A phenylalanine on one helix of the MmcQ/YjbR family DNA-binding protein from Pseudoclavibacter helvolus marks the site considered here, its ring forming a nonpolar patch with a nearby strand. The binder is a 115-residue nanobody. All structures and binding effects described are computed estimates that only experiment could confirm.

The target sequence is: MALTPDERRLALTAGRLFGVMATKAGQESPHPLRAVPFEGGVAVFRAVRGGGMILVGDDESVMFRASSYTFDRALEEFSAGERTQVESFGRG

The starting nanobody is: QVQLQESGGGLVQAGGSLRLSCAVSGISVSTAFLYWYRQAPGKQRELVAIISPSGVTYYADSAKGRFTISRDNTKNTVYLQMDNLKPEDTAVYYCNARRRRVDYWGQGTQVTVSS

A model of the two together, with the target as the first chain:
């Protein structure tokens, strides 16, 4: 695993949030996650069709985007300041 | 002061290969996030590949299994090896370095894939 310690920490945050979303939806937790660092944070993808992504900034802020978004678009929106409220991951 | 210069583009038949180079000055490729983008006529620019300072790579779905991003720290150069090229890969390819919220772009190199 070539992630730096800081990148790994950010990726774990995203993994925890994916877990919260799955539990609240009554779904089995998606098993494989893939982490891709970018300048300013880490993007974490669920390695399933339709899985979505969570971007986590160096400031630990987060943004969820559904799989209908390309990574390009998610990167652009995150850079522009778009974020997801952490509380919304646990609510239906 | 950061400068990026792409080279290696050209005309190639479908199924062929090209290796793009991006010579970088002003920053070390070993400590930077480096990206390849492409822009086809009439389309928006799209991300093709990323390489992180620690060597983690990402590829867009359209590039997976066919393209490889790499770097040579001695030459301070980033590469995009493109194999099994298809006409839909025809585009201007740009390398990009991002540092302290500033994007640095090369001028681009044209890749044209004929059927």

Numbering runs sequentially along each chain, without an antibody scheme. Initially, binder I50 and Y58 rest against that phenylalanine, target F71, while binder F33, S52 and V56 gather around target P37. Target E39 and D72 add acidic groups to the site. Each trial modifies the best design so far, called the baseline, and is compared with it.

Where F33N is made in the binder's CDR1, predicted affinity drops sharply. The original ring lies across target P37, F38 and E39, whereas the asparagine variant cannot be placed reliably on the target. A short polar amide is probably a poor cover for this stretch of strand.

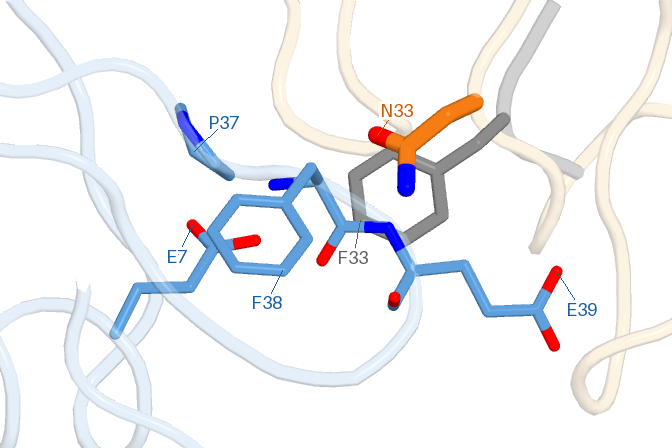
The F33N change beside target E7, P37, F38 and E39, with the old side chain in gray, the new one in orange and target residues in blue. Each close-up shows one of several predicted models, with close polar atoms joined by dashes; the text follows the consensus of the predictions, so the two can differ.

For the F33M variant, computed affinity falls far below the baseline. Methionine keeps the position hydrophobic, yet no dependable binding geometry emerges. Together with the asparagine result, this suggests that packing over target P37 to E39 calls for the flat, rigid face of a ring.

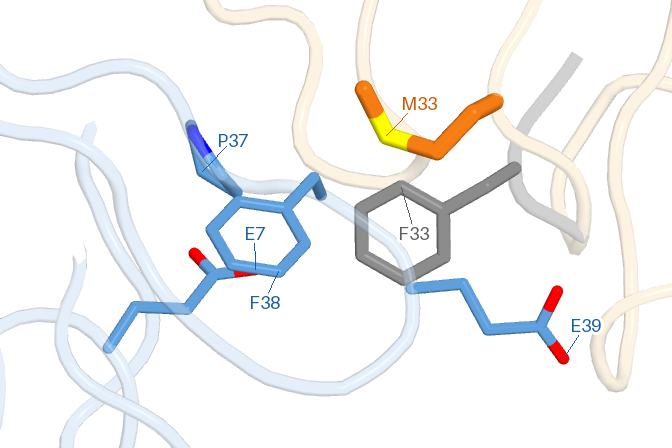
The F33M change beside target E7, P37, F38 and E39.

R98L, in CDR3, renders the binder much less potent at binding the target in the model. Arginine lies against target E39, and with leucine the arrangement of the complex becomes uncertain. A long, positive side chain plausibly suits this acidic neighbour better than a branched hydrocarbon, although the original contact is packing and not a salt bridge.

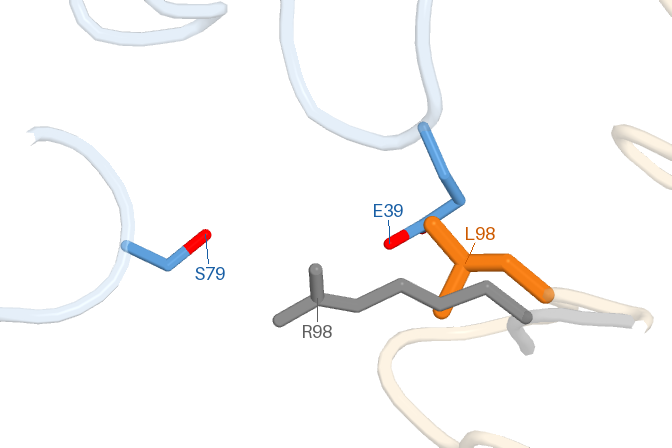
R98L overlaid on the baseline pose, with target E39 and S79.

Predicted binding under I50V, in CDR2, is severely impaired. Isoleucine reaches the ring of target F71, while the valine variant has no well-defined pose. Since only one methylene is removed, the likely explanation is that this contact needs the full reach of the larger side chain.

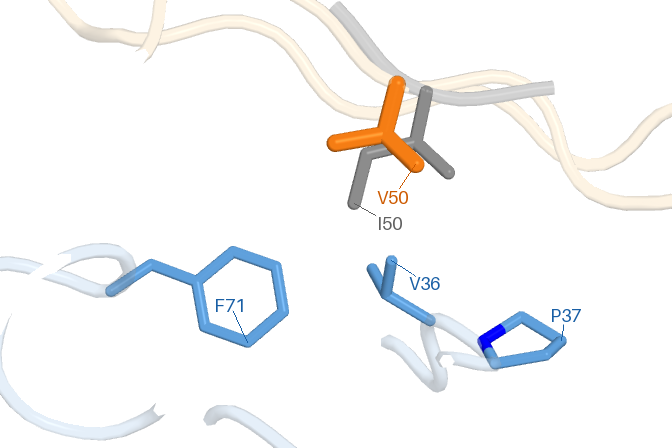
The I50V change with target V36, P37 and F71.

Carrying Y58S, the binder is expected to bind far worse than the baseline. This CDR2 tyrosine bridges target V36 on the strand and F71 on the helix. Serine is presumably too small to span them, and the variant finds no convincing placement.

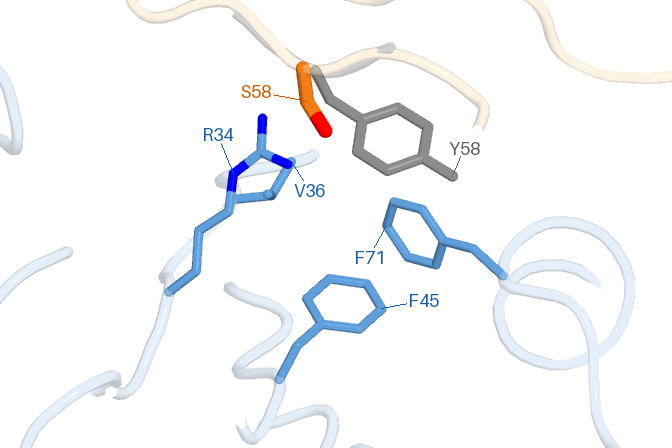
Y58S overlaid on the baseline pose, with target R34, V36, F45 and F71.

Where Y58L is made, modelled affinity falls steeply. Leucine offers more nonpolar bulk than serine, but it too leaves the pose unresolved. The surface formed by target V36 and F71 therefore appears to prefer an aromatic partner, which is broader and can make ring-to-ring contact.

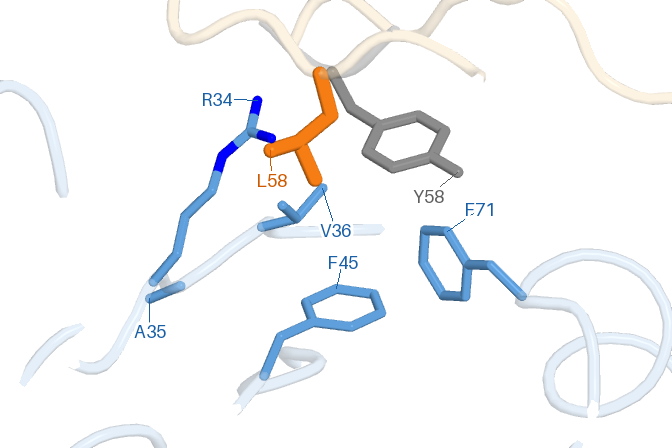
Y58L overlaid on the baseline pose, with target R34, A35, V36, F45 and F71.

For the Y35H/I50E/Y58Q variant, predicted affinity falls far below the baseline. Binder Y35 ordinarily hydrogen-bonds to the backbone of target E39, while I50 and Y58 cover target F71; the variant yields no trustworthy complex. Burying a carboxylate and an amide against a nonpolar patch is probably costly, and histidine may be too short for the hydrogen bond, but these effects cannot be separated.

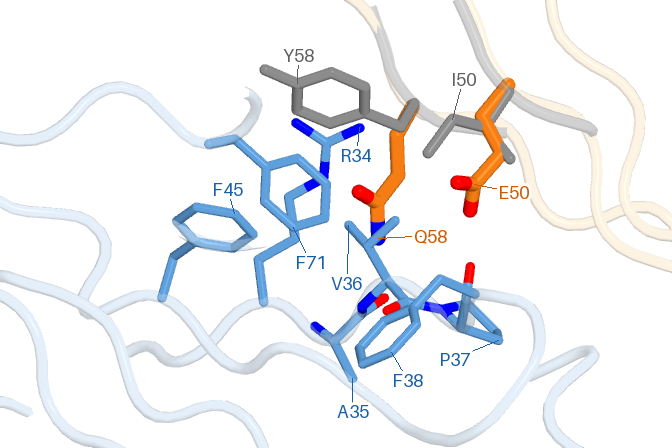
Y58Q and I50E overlaid on the baseline pose, with target residues including V36, P37, F45 and F71.

F33Y/V56I/Y58F makes the binder more potent at binding the target, by prediction. Binder Y33 keeps the ring contacts with target P37, F38 and E39 and adds a hydrogen bond to E7. Binder I56 stays on target P37 and meets L3 instead of A2, while F58 retains target V36 and F71 and also reaches F45. An unfavorable approach between two positive residues, binder K64 and target R34, disappears as well. These conservative changes seem to refine the fit while preserving each side chain's character, though none can be credited alone. All three pass into the new baseline.

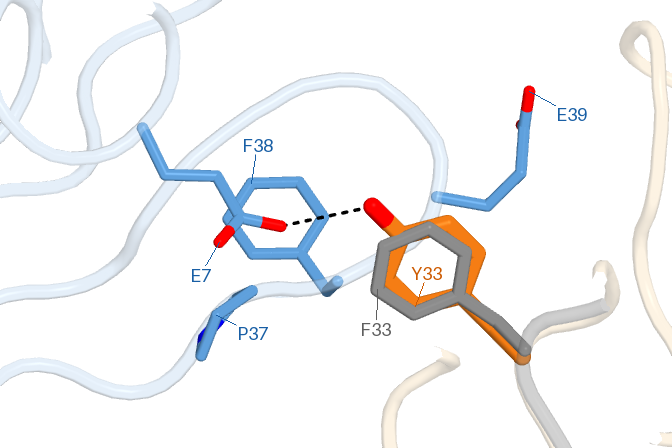
The F33Y change beside target E7, P37, F38 and E39.

Computed binding under Y33W/Y35N/R99Y is greatly impaired. In the baseline, binder Y33 covers the target strand, Y35 bonds to the backbone of target E39, and R99 only grazes that glutamate. The variant has no reliable pose. Tryptophan may be too bulky, or asparagine too short, and a contribution from the lost positive charge cannot be excluded.

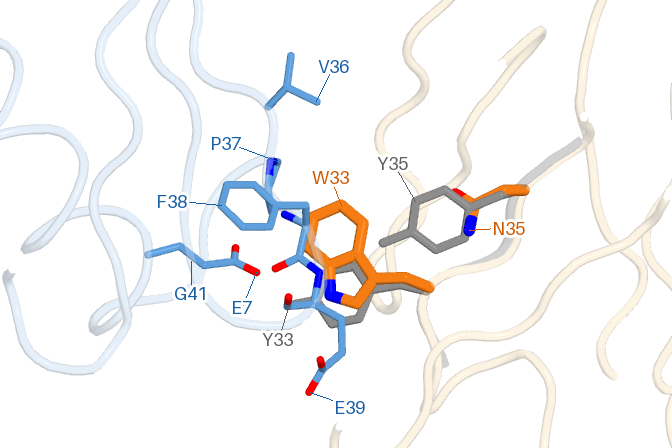
Y33W and Y35N overlaid on the baseline pose, with target residues including E7, P37, F38 and E39.

Carrying S52G, the binder is predicted to bind much worse than the baseline. Serine sits against target P37, and without it the model settles on no clear complex. Glycine both removes this small contact and frees the backbone, so a loosened CDR2 may contribute to the loss.

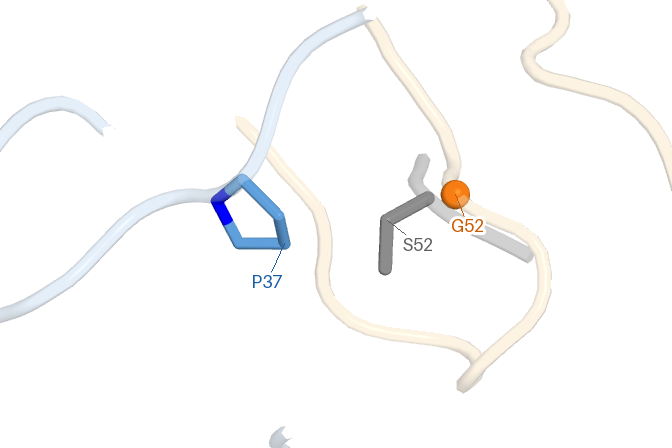
The S52G change beside target P37.

Where F58T/R98T/R101T is made, expected affinity plunges. The changes remove the ring that meets target V36, F45 and F71, along with two arginines at target E39: binder R98, which leans on it, and R101, which bonds to it through its own backbone. No credible pose remains. This agrees with the single changes at positions 58 and 98, but reveals little about position 101.

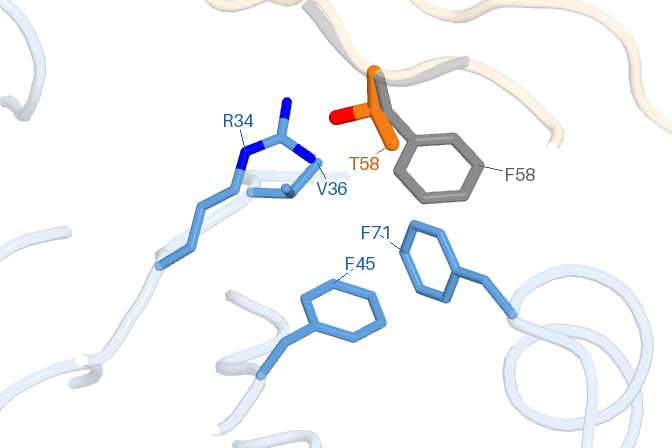
F58T overlaid on the baseline pose, with target R34, V36, F45 and F71.

For the I56L variant, modelled affinity drops far below the baseline. Isoleucine fits against target L3 and P37, yet its isomer leaves the binder without an assured placement. Both valine and isoleucine support a defined complex here, which suggests that branching at the beta carbon matters, either for packing or for the local backbone shape.

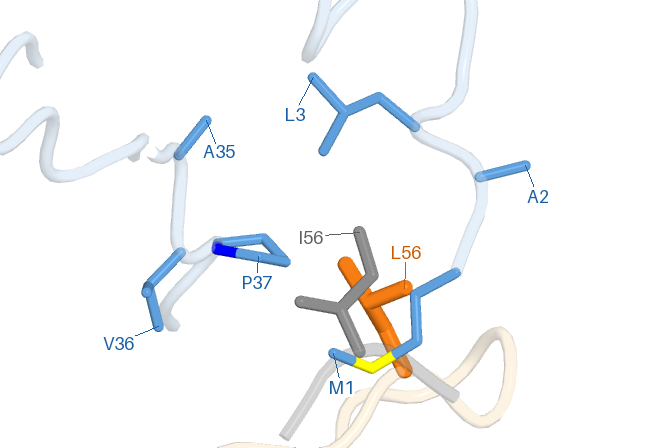
The I56L change with target residues including A2, L3, V36 and P37.

I50L renders the binder more potent in its predicted binding. Leucine contacts target F71 as isoleucine does, and elsewhere the hydrogen bond from binder Y33 to target E7 is lost. The contacts thus do not explain the gain, although leucine may fit the space more comfortably while keeping the bulk that valine lacks. I50L joins the baseline.

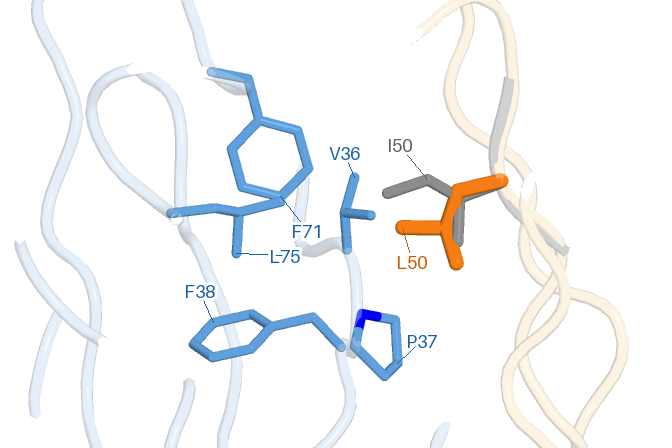
The I50L change with target V36, P37, F38, F71 and L75.

Binding under S52A/G55L/I56R is computed to be impaired. Binder R56 exchanges packing against target L3 and P37 for a salt bridge with E7. Position 52 loses target P37, and position 55 loses a faint contact with target M1. The whole binder shifts: its Y37 and R45 engage target D72 and its Q44 bonds to the backbone of target S68, while its Y33 leaves P37 and its L47 leaves D72. The new contacts apparently do not repay the lost packing.

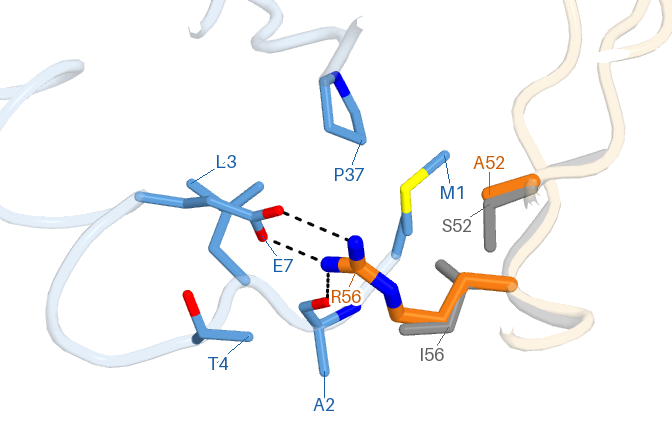
I56R and S52A with the baseline binder overlaid on the variant's pose, near target M1 to T4, E7 and P37.

Carrying D103S, the binder is predicted to bind better than the baseline. Neither aspartate nor serine at this CDR3 position makes a lasting contact with the target, so the contacts offer no explanation. Removing a negative charge from a loop that approaches target E39 could help, as could an altered loop conformation. D103S is carried forward.

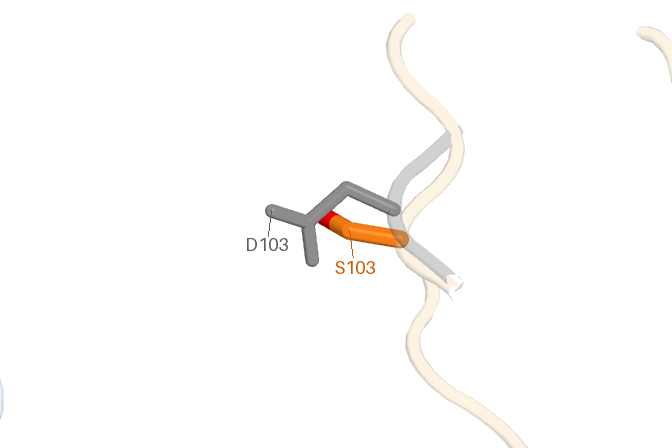
The D103S change, with no target residue near enough to be drawn.

Where L34M is made, computed affinity is essentially preserved. Although this position lies between binder Y33 and Y35, neither side chain engages the target consistently. It probably points into the nanobody core, where one hydrophobic residue can replace another. The baseline keeps leucine.

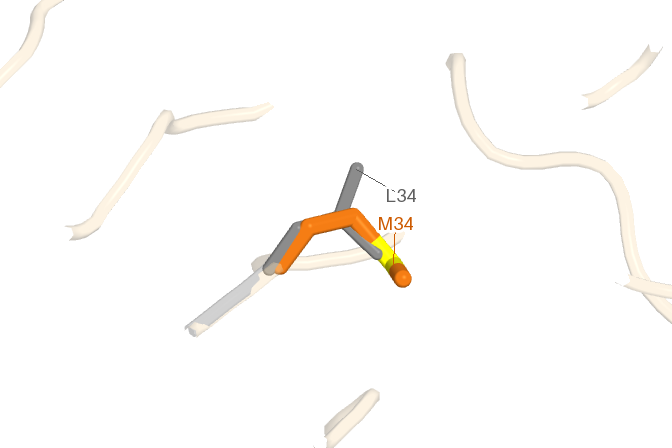
The L34M change, with no target residue near enough to be drawn.

For the Y33F/L50G/S54A variant, predicted affinity falls far short of the baseline. Binder F33 still covers target P37 to E39. However, the light contacts that L50 makes with target V36 to F38 in this baseline vanish, as do those of S54 with target M1, A2 and E7. The binder moves, bringing its Y35 and Y37 onto target F71 and losing the hydrogen bonds from Y35 to target E39 and from L47 to target D72. A cavity left by glycine is a plausible cause, given the valine result, but is not isolated here.

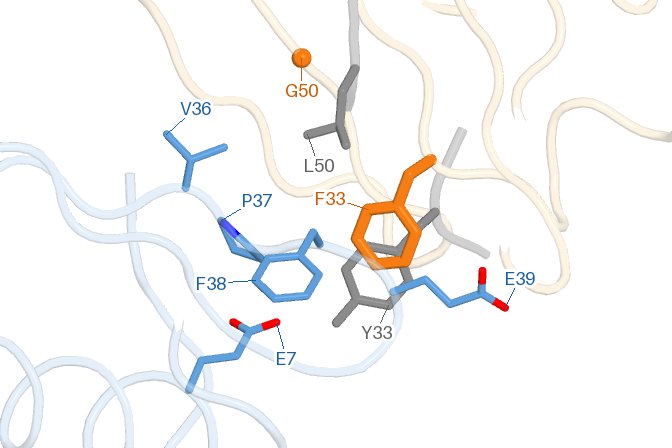
Y33F and L50G with target E7 and V36 to E39.

S54R leaves the binder less potent at binding the target in the model. Serine only brushes target M1, A2 and E7, whereas arginine bonds to the backbone of A2 and rests against T4. These added contacts do not account for the decline; the cost of ordering and partly desolvating a long, charged side chain may outweigh them. Serine is retained.

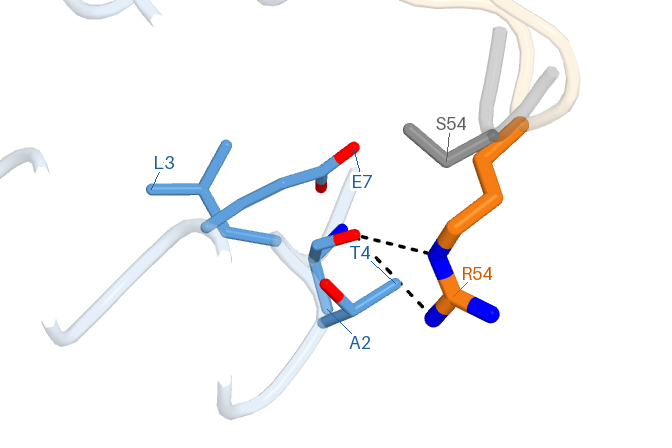
The S54R change with target A2, L3, T4 and E7.

The best design overall is F33Y/I50L/V56I/Y58F/D103S. It is predicted to bind far better than the starting nanobody, and its interface is modelled with confidence.

Its sequence is: QVQLQESGGGLVQAGGSLRLSCAVSGISVSTAYLYWYRQAPGKQRELVALISPSGITFYADSAKGRFTISRDNTKNTVYLQMDNLKPEDTAVYYCNARRRRVSYWGQGTQVTVSS

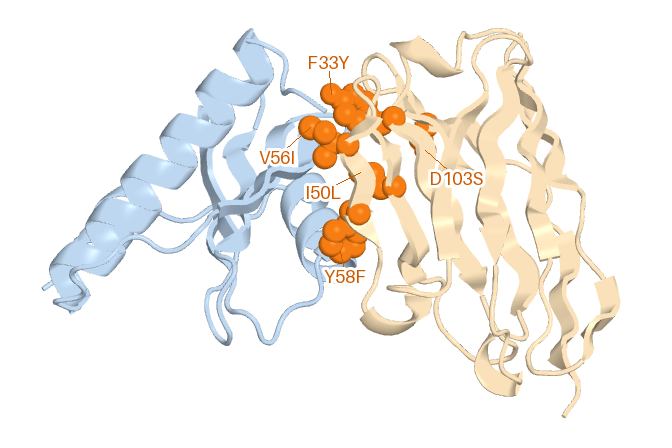
The whole final complex, with the target in pale blue, the binder in pale orange and side chains that differ from the start as orange spheres.

Against this target, the predictions favor closely fitted cover of the nonpolar surface around P37 and F71. Two binder rings are central: tyrosine or phenylalanine at position 33, over target P37 to E39, and phenylalanine or tyrosine at 58, between target V36 and F71. Around them, the preferred residues are leucine at 50, serine at 52 and a beta-branched hydrophobic residue at 56. Polar contacts complete the interface, with binder Y35, R98 and the backbone of R101 meeting target E39, and the backbones of binder L47 and T57 bonding to target D72 and R34, respectively. Away from direct contact, serine is favored over aspartate at 103.

The predictions disfavor nonaromatic residues at binder positions 33 and 58, smaller side chains at 50 and 52, leucine at 56 or 98, and arginine at 54. An added hydrogen bond or salt bridge does not by itself signal stronger predicted binding, particularly when it comes at the expense of packing around target P37.